The starting design was a helical minibinder of 78 residues, set against an antibiotic biosynthesis monooxygenase from Actinomycetota. All structures and changes in binding described here were computed, not measured.

Target sequence: MFGTFHALWTFDVTDSESWNIAARKSLSVLQARPGFISANIFHSADSPERYLVQTDWQDVGSYRRALGSTEAKIEVWPFLADMHDEPTAFEKLFTMNLDSATEYETSVNDGV

Starting design: SNEERKKRLLDEALEEGRKIVEATGDKRNEEVFAKIKEKAEKGGEKDLMEALDLLPKLSPRTQIRFIRLHMKYMKKLQ

Folding the sequences together gives this model.
């Protein structure tokens, strides 16, 4: 069984008030798209300017289509322009909870 | 002219996009980019929008890099 798909975006933020407004607006646009599961904004405990935005999707296809939507081009792309250029896209392979653990298959070709 | 400047900036962006795609070594990205380039080179705003509608067909990392590339191009046009 394949797991969910997760996009993790990191930022160094100088104006946290305006950044939070833009982030919340972007997440609202993504929330309306098919396949959206949840999103979180994290502030780094180690680096005062560092923020992490996590978005969770049923699959990679739903993520790709959401990010490519007309409303995302207008409301989300400007927000993402300032993110760090690093790998963002992850499949969930393993989940552990207090009383359970689940492993997932990968859809990524492991040709390394 | 303004139109010549837009063409040069678009050509620069498309060359940067080509390098990104080539570095992935992913044939699907290459095939999608060929279509993106073809549409974008037609030169109209609608043509650019049609090219951008192809970004979801790229691999996830490449899609994000093309989004950022497009925003860089738009900033240069200002």
């Amino acid at each position: 069984m394949f797991g969910t798909f997760h996009a993790l975006w990191t930022f160094d933020v100088t104006d946290s008030e305006s950044w939070n407004i833009a982030a919340r607006k972007s997440l609202s646009v993504l929330q309306a798209r098919p396949g959206f599961i949840s999103a979180n904004i994290f502030h780094s405990a180690d680096s005062p300017e560092r923020y992490l935005v996590q978005t969770d999707w049923q699959d990679v296809g739903s993520y790709r289509r959401a990010l490519g939507s007309t409303e995302a081009k207008i409301e989300v792309w400007p927000f993402l322009a300032d993110m760090h250029d690093e790998p963002t896209a992850f499949e969930k392979l393993f989940t552990m909870n207090l009383d359970s653990a689940t492993e997932y298959e990968t859809s990524v070709n492991d040709g390394v | 002219s303004n139109e010549e400047r837009k063409k040069r900036l678009l050509d620069e962006a498309l060359e940067e996009g080509r390098k990104i795609v080539e570095a992935t070594g992913d044939k699907r990205n290459e095939e999608v980019f060929a279509k993106i380039k073809e549409k974008a080179e037609k030169g109209g705003e609608k043509d650019l929008m049609e090219a951008l509608d192809l970004l979801p067909k790229l691999s996830p990392r490449t899609q994000i890099r093309f989004i950022r590339l497009h925003m860089k191009y738009m900033k240069k046009l200002q």

The binder sat on the target through helices 3 and 4. Its L52, L55, I67, H70 and M71 gathered around target W77, while its P60 reached strand residues F5 and A89 of the target. Binder L58 and Q63 hydrogen-bonded to target R64, and binder R61, R65 and R68 formed salt bridges with D85 in a target loop. This design was the initial baseline, the running best from which each mutant was made.

The first mutant was L55F/P56L in helix 3, where L55 had touched target W77 and P56 target R64. Introducing the pair kept predicted affinity about level, and the baseline stood. F55 added target G68 and L56 met target R65 and G68, but the salt bridge from binder D53 to target K73 disappeared, so gains and losses may have cancelled.

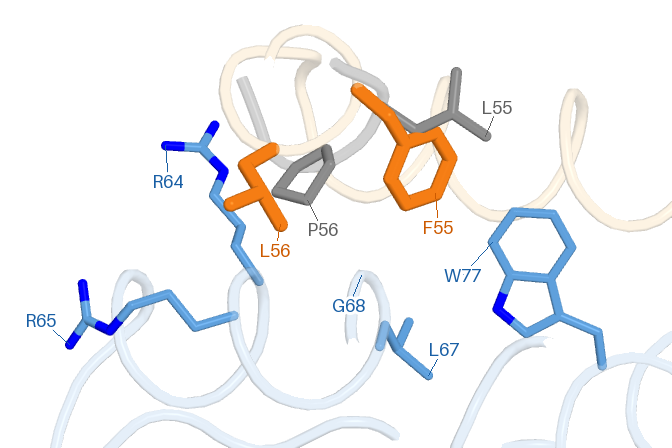
L55F/P56L, with old side chains in gray, new ones in orange, and target R64, R65, G68 and W77 in blue. The close-ups each come from a single predicted structure, whose polar contacts are dashed; some don't hold up in repeat predictions, and the text doesn't count them.

R68K replaced a helix 4 arginine that paired with target D85 and hydrogen-bonded to the backbone of target A81 and M83. Swapped into the baseline, it boosted predicted binding and was carried forward. Lysine kept those hydrogen bonds without the salt bridge, and the binder backbone at P56 and K57 gained bonds to target R64. The slimmer side chain perhaps let the binder settle differently.

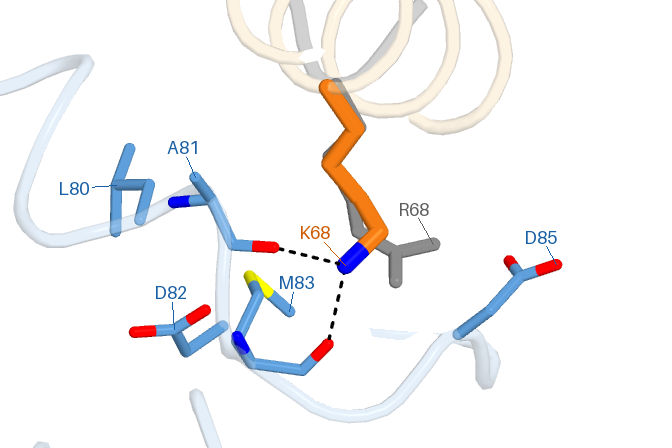
R68K beside target A81, M83 and D85.

L52W changed a helix 3 leucine lying against target K73 and W77. For this mutant, computed binding was far lower, and it was dropped. The tryptophan only grazed target K73 and lost W77, suggesting that the large ring did not fit where leucine had.

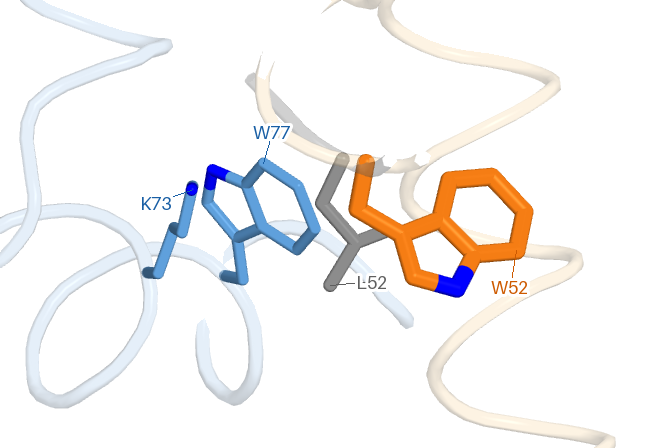
L52W with target K73 and W77.

L52M/Q63L altered that same leucine and a helix 4 glutamine that touched target R64 and L67, bonding to the backbone of the former. The predicted effect was neutral, leaving the baseline unchanged. Flexible M52 preserved the contacts with target K73 and W77. L63 kept only target L67, so the glutamine's hydrogen bond seemed dispensable.

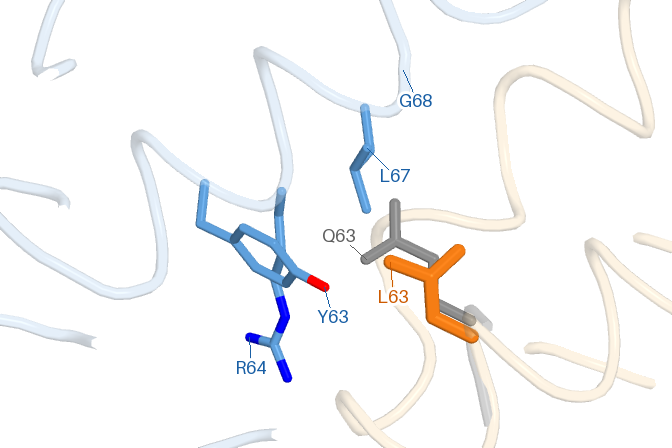
Q63L among target Y63, R64, L67 and G68.

Next came Q63E alone, again at the glutamine bonded to target R64. Modelled binding was essentially unaffected, and the replacement was not kept. Glutamate made only faint contact with target R64 and L67, further suggesting that this side chain contributed little.

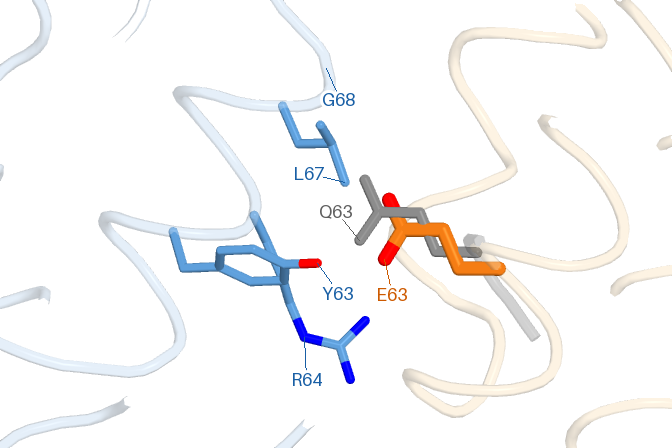
Q63E near target R64 and L67.

R61D reversed the charge of a helix 4 residue that paired with target D85 and lay along target E86 and P87. With it in place, the binder was predicted to bind better, and this became the baseline. Aspartate stayed against target P87 and hydrogen-bonded to both the backbone and side chain of target T88, while binder K68 took up a salt bridge to target D85. The short carboxylate appeared well placed to accept bonds from the threonine.

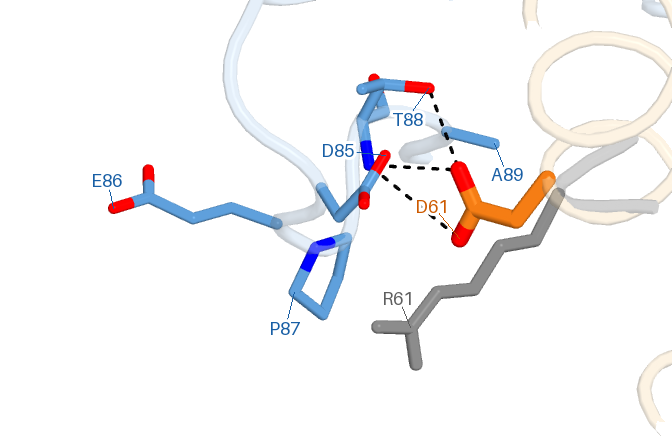
R61D alongside the target stretch from D85 to A89.

D61T replaced the aspartate that now held target T88. Introducing it lowered predicted affinity sharply, so D61 stayed. Threonine merely brushed target P87, T88 and A89, and the salt bridge from binder K68 was lost. A branched, neutral side chain probably could not reproduce the carboxylate's hydrogen bonds.

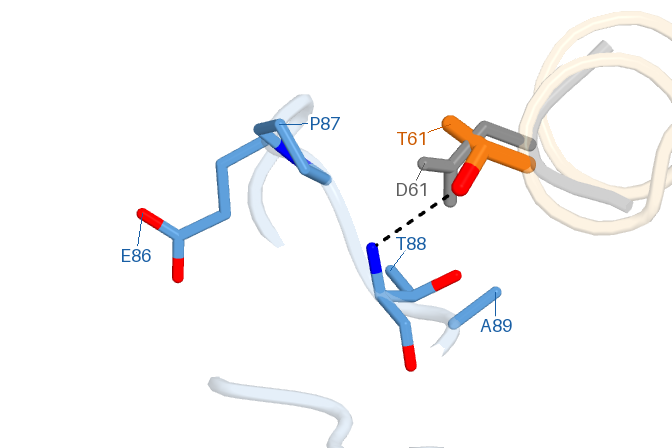
D61T with target P87, T88 and A89.

D61N/I64W changed the same T88-bound aspartate and a helix 4 isoleucine resting on target M83. Placed in the baseline, the pair impaired modelled binding and was discarded. N61 bonded to the backbone of target T88 and A89, and W64 spread over target M83, D85, E86 and T88, but binder R65 lost its salt bridge. The bulky ring may have disturbed the fit, though neither replacement was tested alone.

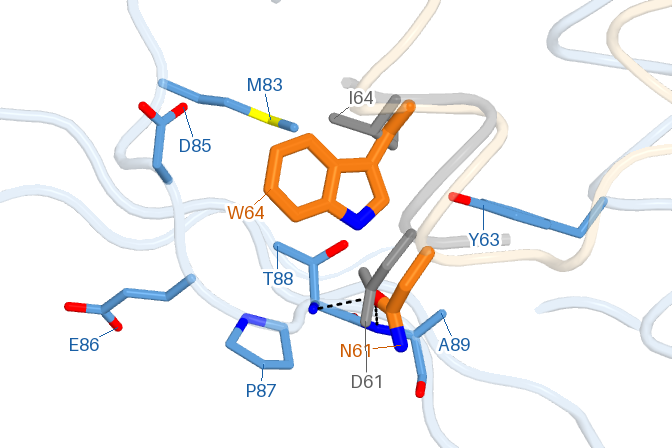
D61N/I64W against target M83, D85, E86, T88 and A89.

M71K put a charge where a helix 4 methionine had covered target W77, P78 and A81. Predicted binding was much lower, and methionine was retained. Lysine found a salt bridge with target D82 but left W77 and P78 behind. An ion pair was apparently poor compensation for that nonpolar contact.

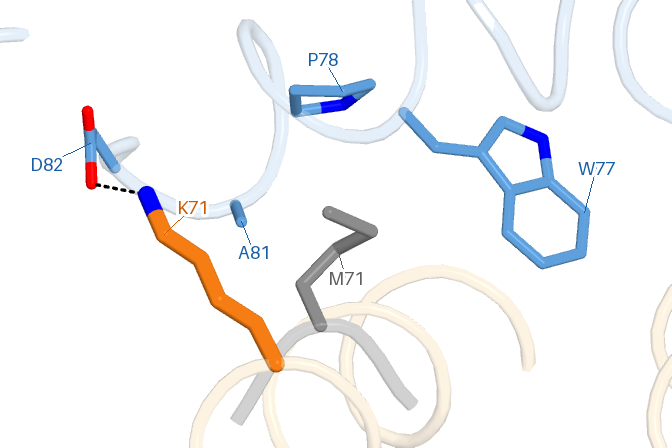
M71K beside target W77, P78, A81 and D82.

P60A trimmed the proline near the start of helix 4, which nestled against target F5, V60 and A89. Its computed effect was neutral, and the baseline held. Alanine touched target Y63 instead, suggesting that another small nonpolar residue could serve here.

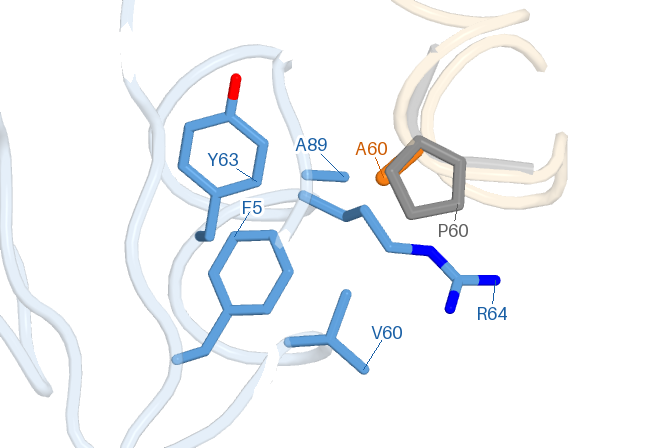
P60A among target F5, V60, Y63 and A89.

K57D reversed a helix 3 charge that had no lasting target contact in this baseline. Predicted binding was about the same, and lysine stayed. Aspartate found no partner either, which probably explained the indifference.

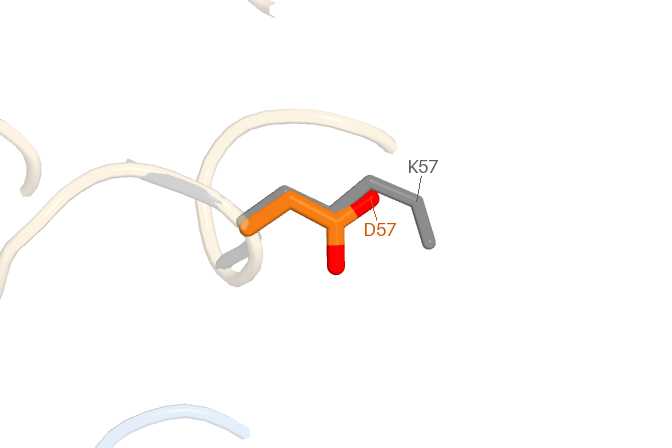
K57D, with no target residue near enough to draw.

I64L/K68T changed two residues touching target M83, the lysine also bonding to its backbone and contacting target A81 and D85. With both in place, the binder was expected to bind worse, and the pair was rejected. L64 reached target L67, M83 and T88, whereas T68 kept only target A81. Threonine was plausibly too short for the polar contacts, although its share of the loss was not isolated.

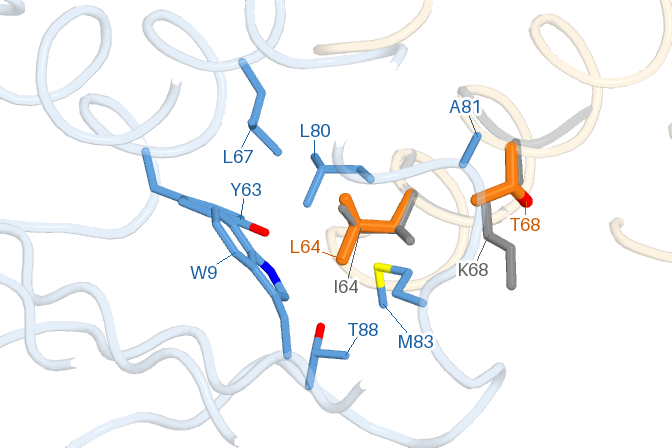
I64L/K68T with target L67, A81, M83 and T88.

Q63L/R65H, in helix 4, replaced the glutamine bonded to target R64 and an arginine paired with target D85. Introducing them left predicted affinity roughly where it was, and neither was adopted. L63 still leaned on target R64 and L67, while H65 hardly reached D85. That salt bridge seemed expendable, perhaps because binder K68 still engaged the same aspartate.

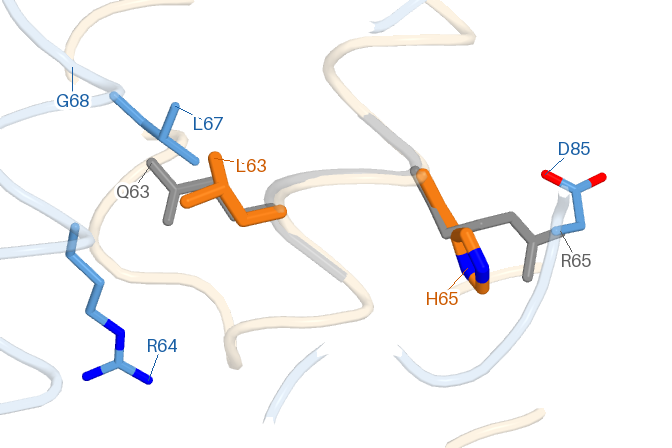
Q63L/R65H near target R64, L67 and D85.

D11K changed a helix 1 aspartate with no persistent target contact. Swapped in, it did not appreciably alter computed binding and was set aside. Lysine was equally unengaged, consistent with a position outside the interface.

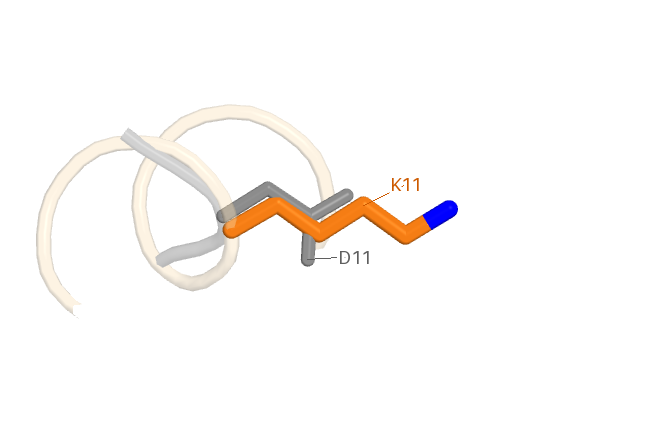
D11K, with no target residue within drawing range.

K68H replaced the lysine that engaged target A81, M83 and D85. For this mutant, predicted binding was steady, and K68 remained. Histidine lay against target A81 and M83 and bonded to the backbone of target L80. Reaching the target backbone thus seemed to matter more here than forming a salt bridge.

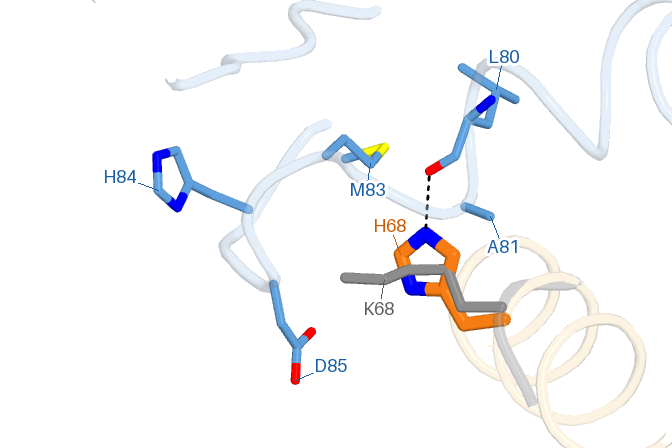
K68H beside target L80, A81, M83 and D85.

P60E put an acid in place of the proline touching target F5, V60 and A89. The modelled effect was strongly detrimental, and proline stayed. Glutamate kept those neighbours, added target Y63 and paired with target R64, but binder L58 and Q63 lost their hydrogen bonds to that arginine. Placing a charge among nonpolar groups, and diverting the arginine, probably outweighed the new salt bridge.

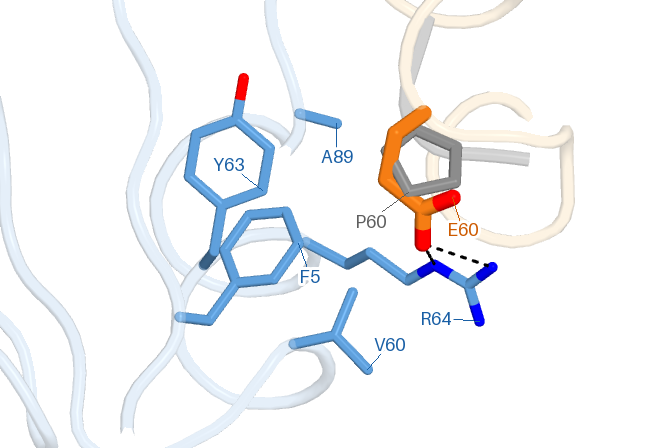
P60E among target F5, V60, Y63, R64 and A89.

P60S/I67Y changed that proline together with a helix 4 isoleucine seated on target L67 and W77. Predicted binding was greatly diminished, and the mutant was dropped. The binder could not be placed reliably on the target, so no contacts explained the loss or assigned it to either replacement.

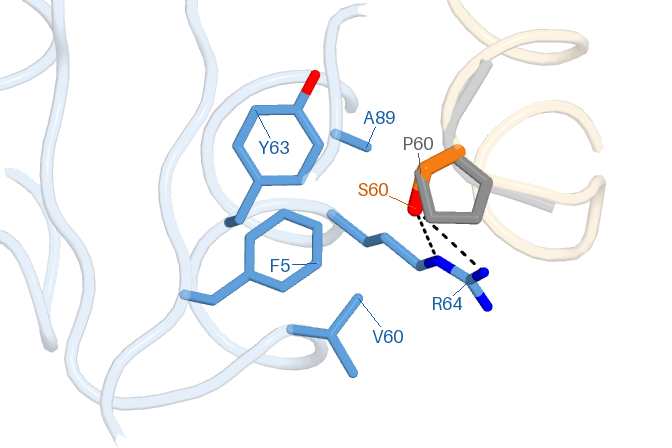
P60S with target F5, V60, Y63 and A89.

R28E/M49Q changed a helix 2 arginine with no stable target contact and a helix 3 methionine that only skimmed target K73. With the pair in place, the binder was predicted to bind better, and both were kept. Q49 hydrogen-bonded to target K73, while E28 had no regular partner. The new bond may have helped, as may removing a positive charge that approached target R64 in some models, but the two were not separated.

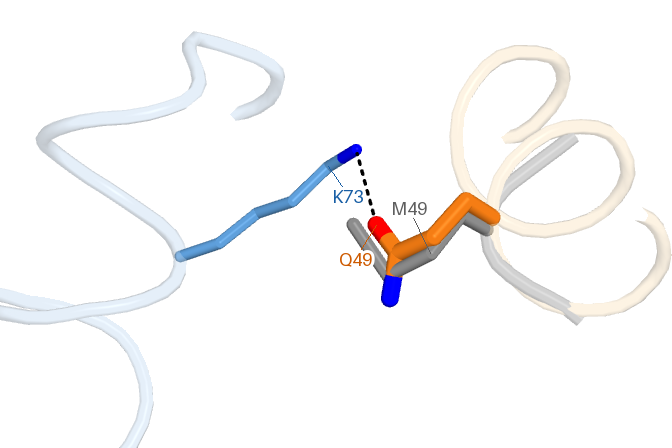
M49Q next to target K73.

The best design overall was R28E/M49Q/R61D/R68K. It was predicted to bind far better than the starting design, and its interface was modelled with confidence.

Final design: SNEERKKRLLDEALEEGRKIVEATGDKENEEVFAKIKEKAEKGGEKDLQEALDLLPKLSPDTQIRFIKLHMKYMKKLQ

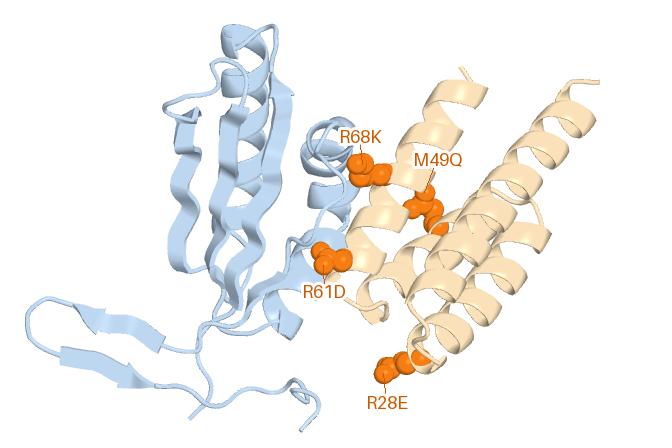
The final complex, with the target in pale blue, the binder in pale orange, and side chains that differ from the start as orange spheres.

The predictions favored a largely nonpolar cover over target W77, built from binder L52, L55, I67, H70 and M71. Leucine or methionine served at binder position 52, and a small nonpolar residue, proline or alanine, at 60. Along the target loop, they favored aspartate at binder 61, bonded to target T88, and lysine or histidine at binder 68, reaching the target backbone. Glutamine at binder 49 and glutamate at 28 were favored as a pair, while binder positions 11, 57, 63 and 65 tolerated the replacements tried. The changes to avoid in the binder were tryptophan at 52, glutamate at 60, threonine at 61 and lysine at 71, along with D61N/I64W, I64L/K68T and P60S/I67Y. At both 60 and 71, the models strongly preferred the existing nonpolar contact to a new salt bridge.